The starting design is a nanobody that lies against the archaeal transcription factor Pcc1, with CDR2 running alongside a target strand and CDR3 resting on a helical surface.

Target sequence: MNSDAEIRIDTPNAGIICKSIGVEGKRSIPRTEVNIDCSDDNLTIRISASDINALRAAINSYMRWINLVMELLEMV

Starting nanobody: QVQLQESGGGLVQAGESLRLSCAASGGIRRFGAMGWFRQAPGKEREFVASITWNGIEFYAMDFVKGRFTISRDNSKNTLYLQMNSLKPEDTAVYYCAAPLESPTGITEDEYDYWGQGTQVTVSS

Predicted structure:
């Protein structure tokens, strides 16, 4: 059974965050598919994985990076 | 310790909206998530949505489809779930939850603190 989730971030910093996660490039996370949609004020990541553990791993990877970027932006 | 109290449930007609609230007291770690789960009669409790301290939102894709929006107000330590275009299949008890340590919060075993639930009933 596939597990699917959507990560959504509404922020005026969406472009910066998208550039940051795009520098990582599309990582080959086993048994996952990732689609990233970016606009001026919204970032949406859709993840489909073969099981819930793969989904959690993919989400953790993106969230760790995104959280760091957003935290740095709050410090400024 | 974290304490959670839901409110805002009720009986509505299909197509209407409700906004659920969850008041949290105690500490929420900066990178922790808060989330909503729901349990329909005779069903397993299922993930609905979660949001991190810094605003990253997670949705279960099958029923998100633009109808539900999670948010929080850090000044009031309150979690919200805006539910639009409600359908009878959204009828369930909705639970607010907070994990002790997990940053993702998409499965119920990641959550350590739970509210008592608020009933949402959507009639056709």
């Amino acid at each position: 059974m596939n597990s699917d989730a959507e990560i959504r971030i509404d922020t005026p910093n969406a472009g910066i965050i998208c550039k940051s996660i795009g520098v990582e490039g599309k990582r080959s996370i086993p048994r996952t598919e990732v689609n990233i949609d970016c606009s001026d004020d919204n970032l949406t990541i859709r993840i489909s994985a073969s099981d819930i553990n793969a989904l959690r791993a993919a989400i953790n990877s993106y969230m760790r990076w995104i959280n760091l970027v957003m935290e740095l932006l709050e410090m400024v | 310790q974290v304490q959670l109290q839901e409110s805002g449930g009720g009986l509505v007609q299909a197509g209407e909206s409700l906004r659920l609230s969850c008041a949290a007291s105690g500490g929420i770690r900066r990178f922790g998530a808060m989330g909503w789960f729901r349990q329909a009669p005779g069903k397993e409790r299922e993930f609905v949505a979660s949001i991190t301290w810094n605003g990253i939102e997670f949705y279960a894709m099958d029923f998100v489809k633009g109808r539900f929006t999670i948010s929080r107000d850090n000044s009031k330590n309150t979690l919200y779930l805006q539910m639009n275009s409600l359908k009878p299949e959204d009828t369930a008890v909705y639970y607010c939850a907070a994990p002790l340590e997990s940053p993702t919060g998409i499965t119920e075993d990641e959550y350590d603190y739970w509210g008592q639930g608020t009933q949402v009933t959507v009639s056709s």

Numbering is sequential along each chain and follows no antibody scheme. Residues belong to the binder unless marked as the target's. E57 and Y59 form backbone hydrogen bonds with target R8 and E6, while I56, F58 and I106 cover largely hydrophobic ground. Every structure and outcome here reflects a computed view of the interface, with nothing measured in a lab. Each mutant is made from, and compared with, the best design so far, called the template.

Is binding better after I106->K and T107->Q? No, it is predicted to be worse. I106 lies against target L55, R56 and I59, and T107 against target I52, but the mutant cannot be placed reliably. A lysine may be unwelcome among hydrophobic groups and an arginine, though neither swap is tested alone.

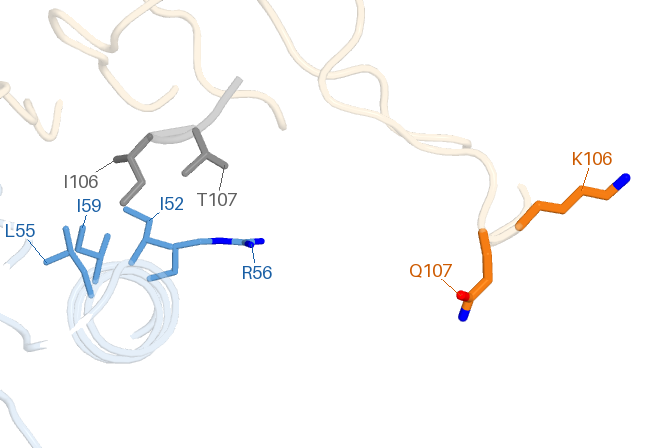
I106->K and T107->Q are overlaid on the earlier pose, with old side chains gray, new ones orange, and target I52, L55, R56 and I59 blue. Here and below, any dashes link polar atoms that lie close in one sampled model; some don't hold up in repeat predictions, and the text doesn't count them.

What do E57->Q and P103->G do to binding? They greatly enhance predicted binding, and this mutant becomes the template. Glutamine keeps the backbone bond and packing with target R8, and replaces a like-charge encounter with target D10 by a hydrogen bond. Glycine gives up only a faint contact with target M63. Relief of repulsion is the likely explanation, although a freer CDR3 could contribute.

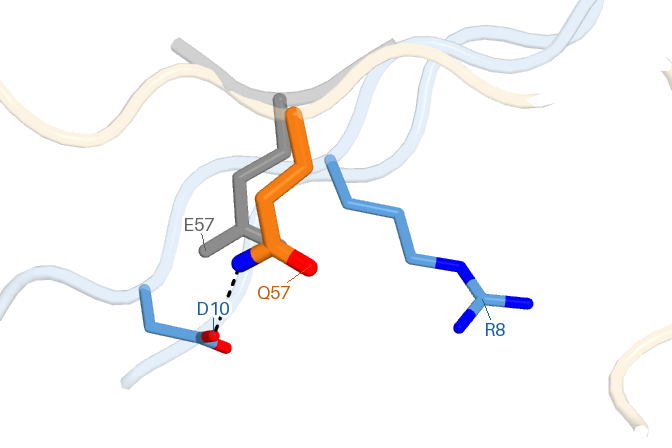
E57->Q is shown with target R8 and D10.

Does the nanobody bind better with Q57->W and Y59->R? No, it is predicted to bind far worse. Both original residues pair with the target strand and lean on target R8, and without them no dependable pose emerges. Extra bulk and a positive charge near that arginine may both interfere.

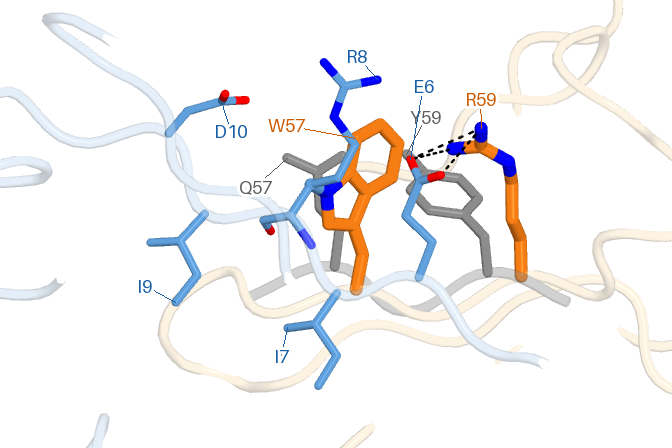
Q57->W and Y59->R appear beside target E6 through D10.

Does the Q57->K mutant gain or lose affinity? It loses a great deal of predicted affinity. Glutamine touches both target R8 and D10, whereas the lysine mutant has no trustworthy placement. Lysine might seem a good partner for the aspartate, but repulsion from the arginine plausibly outweighs that attraction.

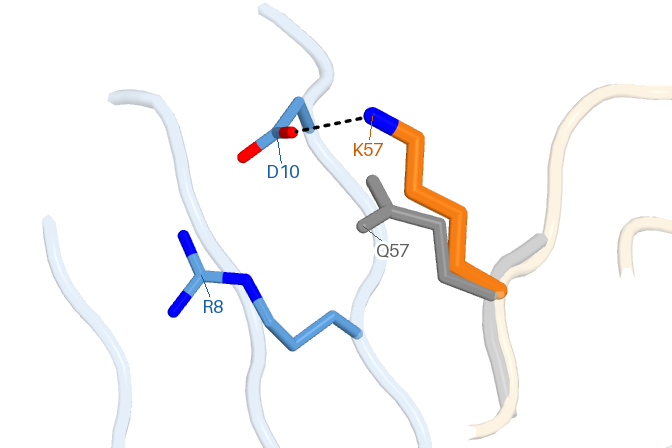
Q57->K is shown with target R8 and D10.

Is binding better after Y59->D? No, the prediction is far worse. Tyrosine bonds to the backbone of target E6 and rests against target R8; with aspartate, the pose is uncertain. A short, negative side chain probably sits poorly beside the target's glutamate.

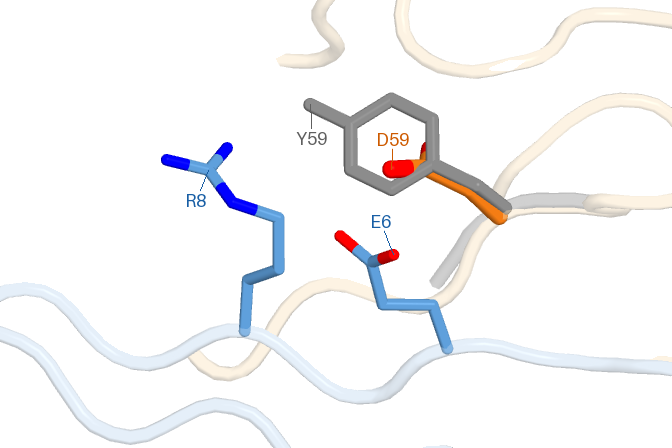
Y59->D is shown with target E6 and R8.

What does Y59->L do to binding? It impairs modelled binding. Leucine keeps the backbone bond, but its packing moves from target R8 to target E6. New contacts from N54 to target M70 and from I56 to target I66 do not compensate, suggesting that hydrophobicity alone cannot replace the ring.

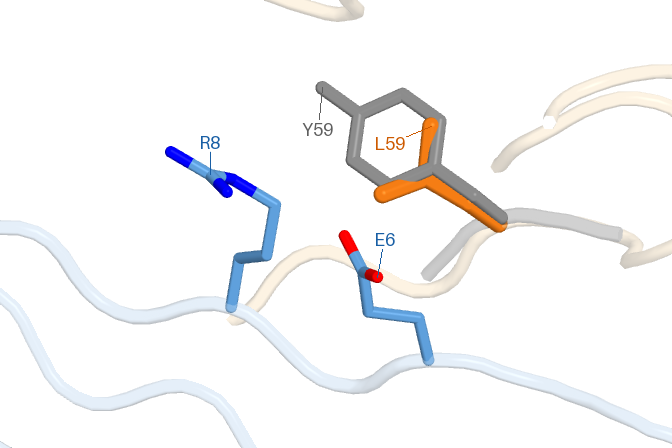
Y59->L appears beside target E6 and R8.

Does the nanobody bind better with T104->G and T107->Y? No, predicted binding is about the same, so the template stays. Glycine drops the contacts with target I59 and M63. Where T107 meets only target R56, tyrosine lies against target I52 and R56 and hydrogen-bonds to their backbone. Target R56 also gains a salt bridge to E110 and loses contact with I106. The gains and losses may cancel.

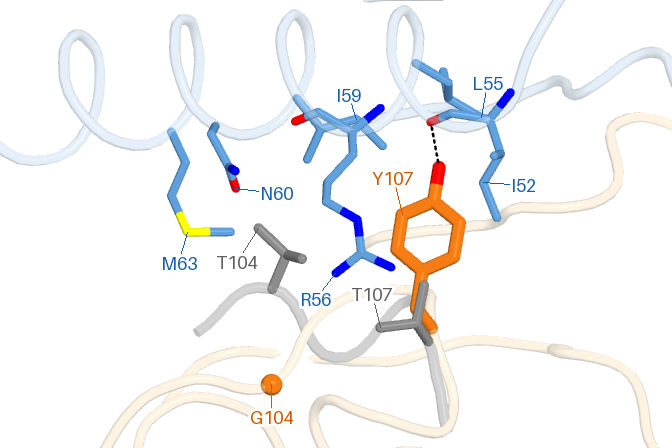
T107->Y and T104->G are shown with target I52, R56, I59 and M63.

Does the mutant with I56->W and Y59->Q gain or lose affinity? It loses heavily in the prediction and cannot be positioned with confidence. I56 nestles among target I9, M63 and M70, where tryptophan may be too large, while glutamine removes the ring beside target R8. Either swap could be responsible.

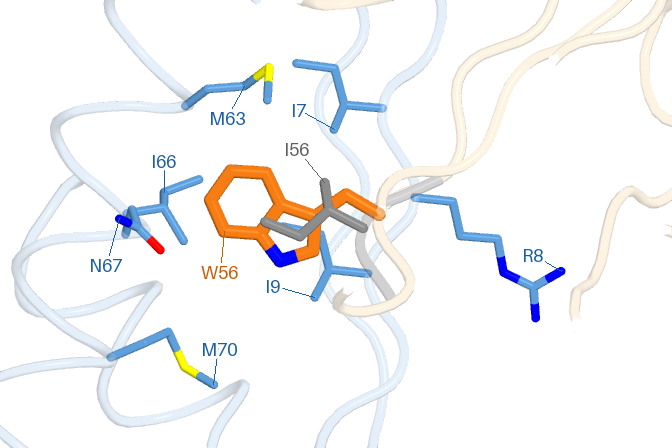
I56->W is shown with target I9, M63, M70 and their neighbors.

Is binding better after F58->I? Yes, it is predicted to be better, and the swap joins the template. Isoleucine retains target I59 and M63 but no longer reaches target I7. Nearby, M61 leaves target R46 and gains a backbone hydrogen bond with target D4. A smaller hydrophobic side chain may let the strands pair further along.

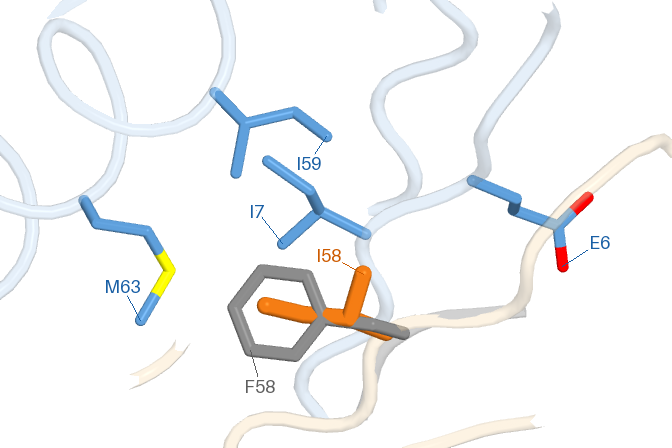
F58->I appears with target E6, I7, I59 and M63.

What do G55->D and Y59->H do to binding? They leave predicted binding essentially unchanged and are not kept. Position 55 only grazes target R8 either way. Histidine keeps the backbone bond to target E6 but loses the packing with target R8, so a flat ring may matter more than that particular contact.

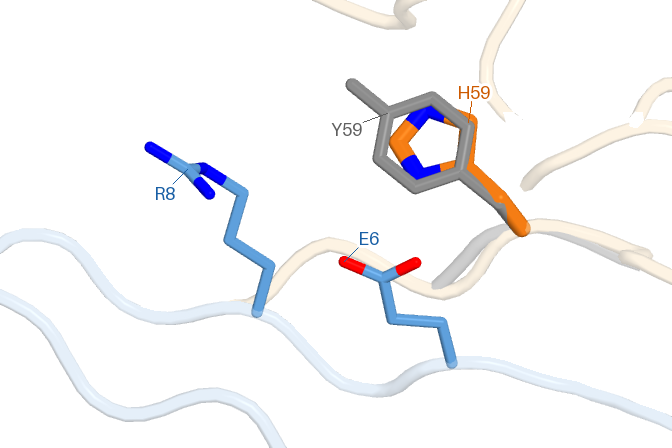
Y59->H is shown with target E6 and R8.

Does the nanobody bind better with Q57->W alone? No, computed binding is far worse. The backbone bond to target R8 survives, but tryptophan merely rests against target D10 where glutamine forms a hydrogen bond, and Y59 loses contact with target R8. Bulk seems a poor substitute for a polar match.

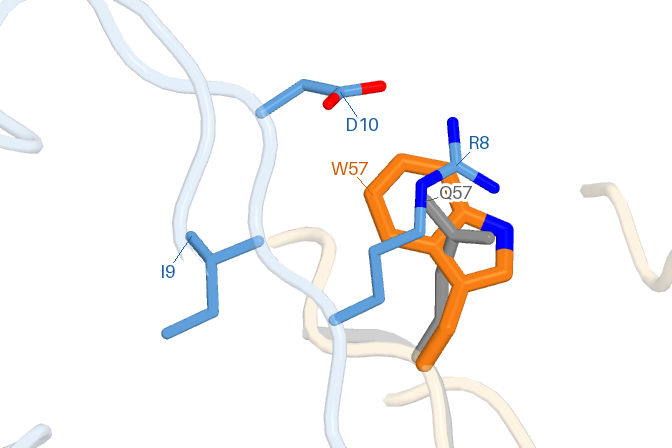
Q57->W appears beside target R8, I9 and D10.

Does the mutant with P99->K, L100->Y, T104->S and T107->V gain or lose affinity? It gains predicted affinity, and all four swaps enter the template. S104 meets target I59 more fully than threonine does and adds a backbone hydrogen bond to target N60. V107 keeps target I52 and trades a hydrogen bond with target R56 for packing, while I58 loses target M63. Positions 99 and 100 make no lasting target contact before or after, but could shape the loop, so credit cannot be assigned.

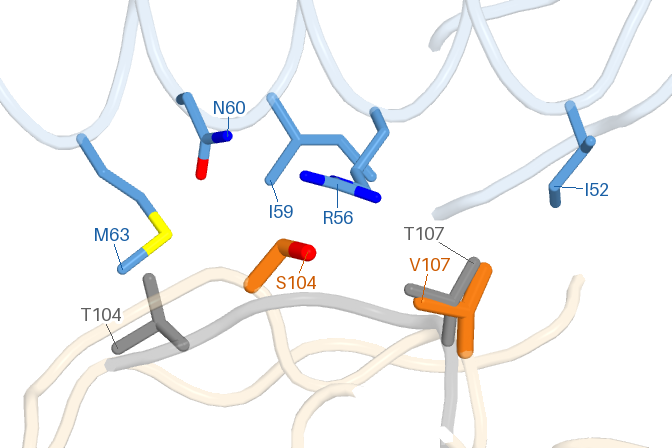
T104->S and T107->V are shown with target I52, R56, I59 and N60.

Is binding better after N54->T, Q57->E, E101->N and E110->D? No, it is expected to be worse. T54 loses the hydrogen bond to target N67, and E57 puts a negative charge back beside target D10. These changes probably outweigh the salt bridge D110 makes with target R56, which E110 simply leans against. Position 101 stays out of steady contact.

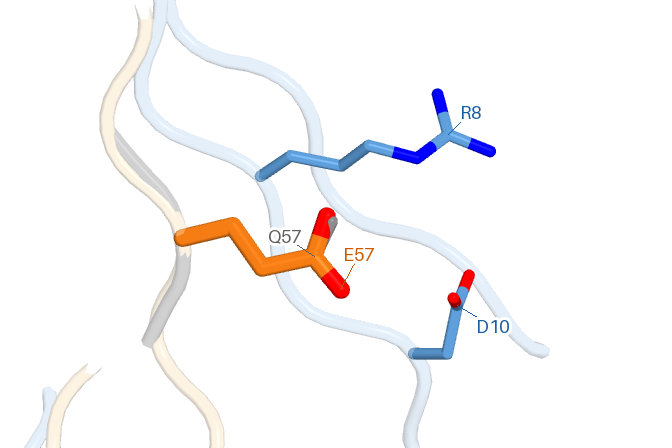
Q57->E is shown with target R8 and D10.

What does I58->T do to binding? It severely impairs predicted binding. Threonine loses the contact with target I59 and the nanobody shifts: I56 leaves target I9, V107 leaves target I52, and M61 loses its backbone bond to target D4. Position 58 appears to be a hydrophobic anchor, for which threonine is too small or too polar.

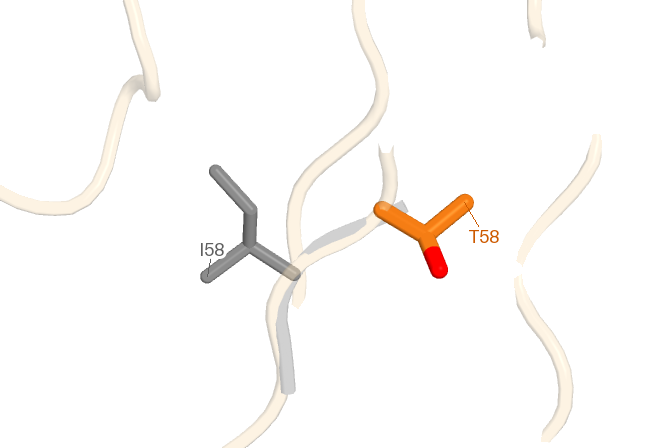
I58->T is shown with the old binder overlaid on the new pose.

Does the nanobody bind better with Y59->R and G103->L? No, modelled binding is worse. Arginine keeps the backbone bond and adds a salt bridge to target E6, but brings like charge near target R8. Leucine reaches target R64, where glycine only brushes target N60 and M63. Contacts with target R46, I59 and I52 are lost by M61, S104 and V107 respectively, so either swap may disturb the wider fit.

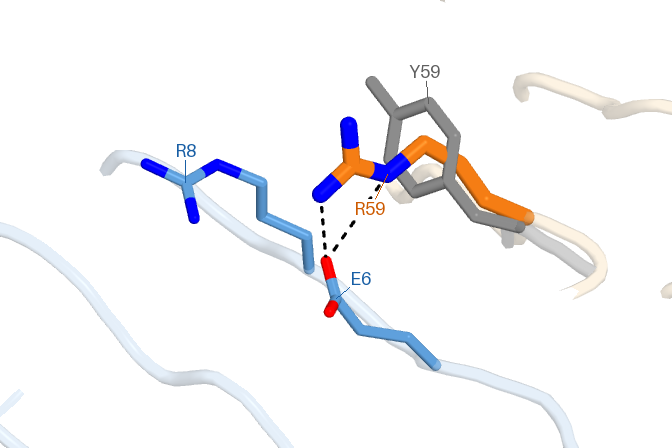
Y59->R appears beside target E6 and R8.

Does the mutant with G55->P and Q57->S gain or lose affinity? It suffers a large predicted loss, and its pose is unresolved. G55 scarcely meets target R8, but proline could distort the turn, and serine may be too short to reproduce glutamine's bond to target D10.

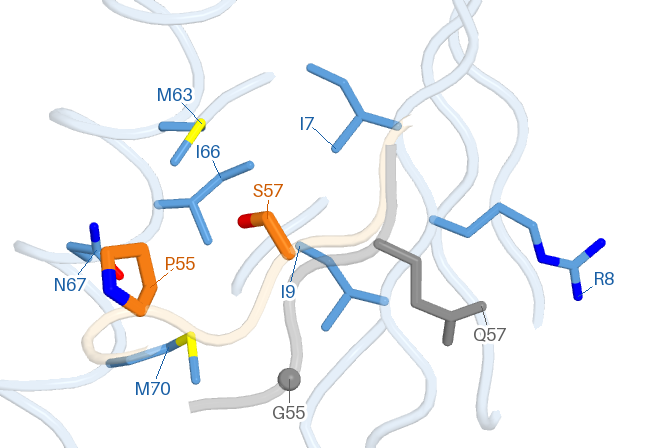
Q57->S and G55->P are overlaid on the earlier pose near target I7, R8, I9 and N67.

Is binding better after T52->F and V107->D? No, it is predicted to be worse. Phenylalanine firms up a marginal contact with target M63, and aspartate forms a salt bridge with target R56. However, valine's packing against target I52 and R56 disappears, and I106 loses both residues too. This patch seems to prefer nonpolar cover, though the swaps are not separated.

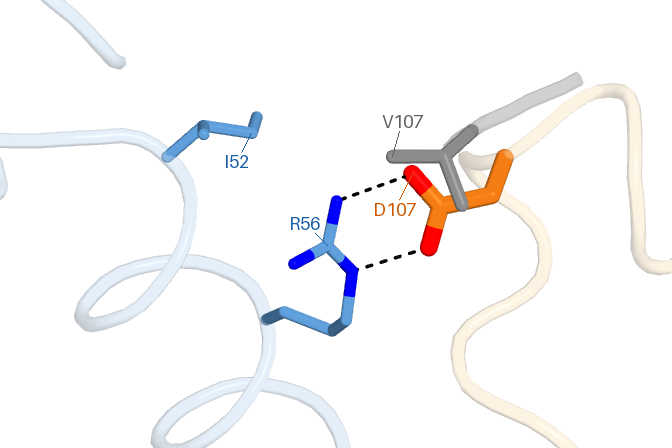
V107->D is shown with target I52 and R56.

What do Q57->E, I58->F, S104->T and V107->T do to binding? Restoring these starting residues greatly impairs predicted binding. F58 regains target I7 and M63, but E57 again faces the charge of target D10, T104 lacks the bond to target N60, and T107 misses target I52. N54 also loses its bond to target N67, and I106 leaves target I52 and L55. The damage is probably shared among several swaps.

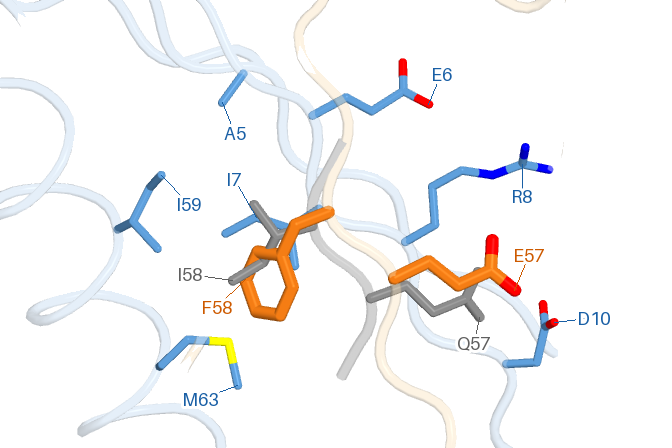
Q57->E and I58->F appear with target I7, R8, D10, I59 and M63.

The best design overall carries E57->Q, F58->I, P99->K, L100->Y, P103->G, T104->S and T107->V. Its interface is modelled with confidence, and it is predicted to bind far better than the start.

Final nanobody: QVQLQESGGGLVQAGESLRLSCAASGGIRRFGAMGWFRQAPGKEREFVASITWNGIQIYAMDFVKGRFTISRDNSKNTLYLQMNSLKPEDTAVYYCAAKYESGSGIVEDEYDYWGQGTQVTVSS

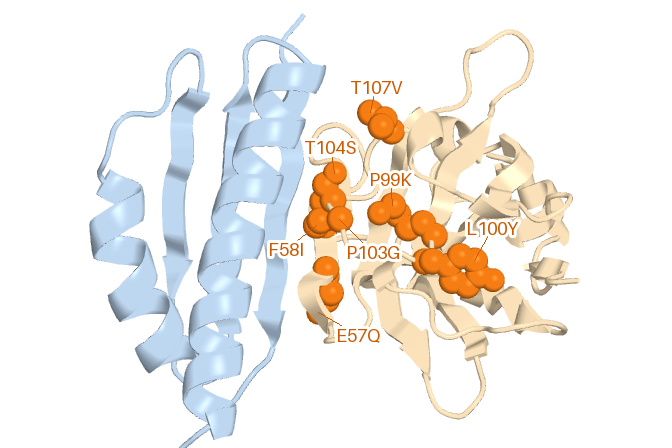
The final complex shows the target in pale blue, the binder in pale orange and the changed side chains as orange spheres.

The predictions favor a binder that pairs its backbone with the target strand through positions 57, 59 and 61. Position 57 does best with glutamine, a neutral hydrogen-bonding partner beside target R8 and D10, and poorly with either charge or great bulk. Position 58 wants a medium hydrophobic side chain against target I59, with isoleucine ahead of phenylalanine and far ahead of threonine. Position 59 favors tyrosine, and histidine appears tolerable. Next to this stretch, the best design keeps N54 bonded to target N67 and I56 against target I9.

On the helical surface, where the evidence comes from combined swaps, the predictions favor a small serine at 104 and nonpolar side chains at 106 and 107, covering target I52, L55, R56 and I59. They argue against adding a salt bridge at the cost of that packing, or placing a charge where the target has a like charge close by.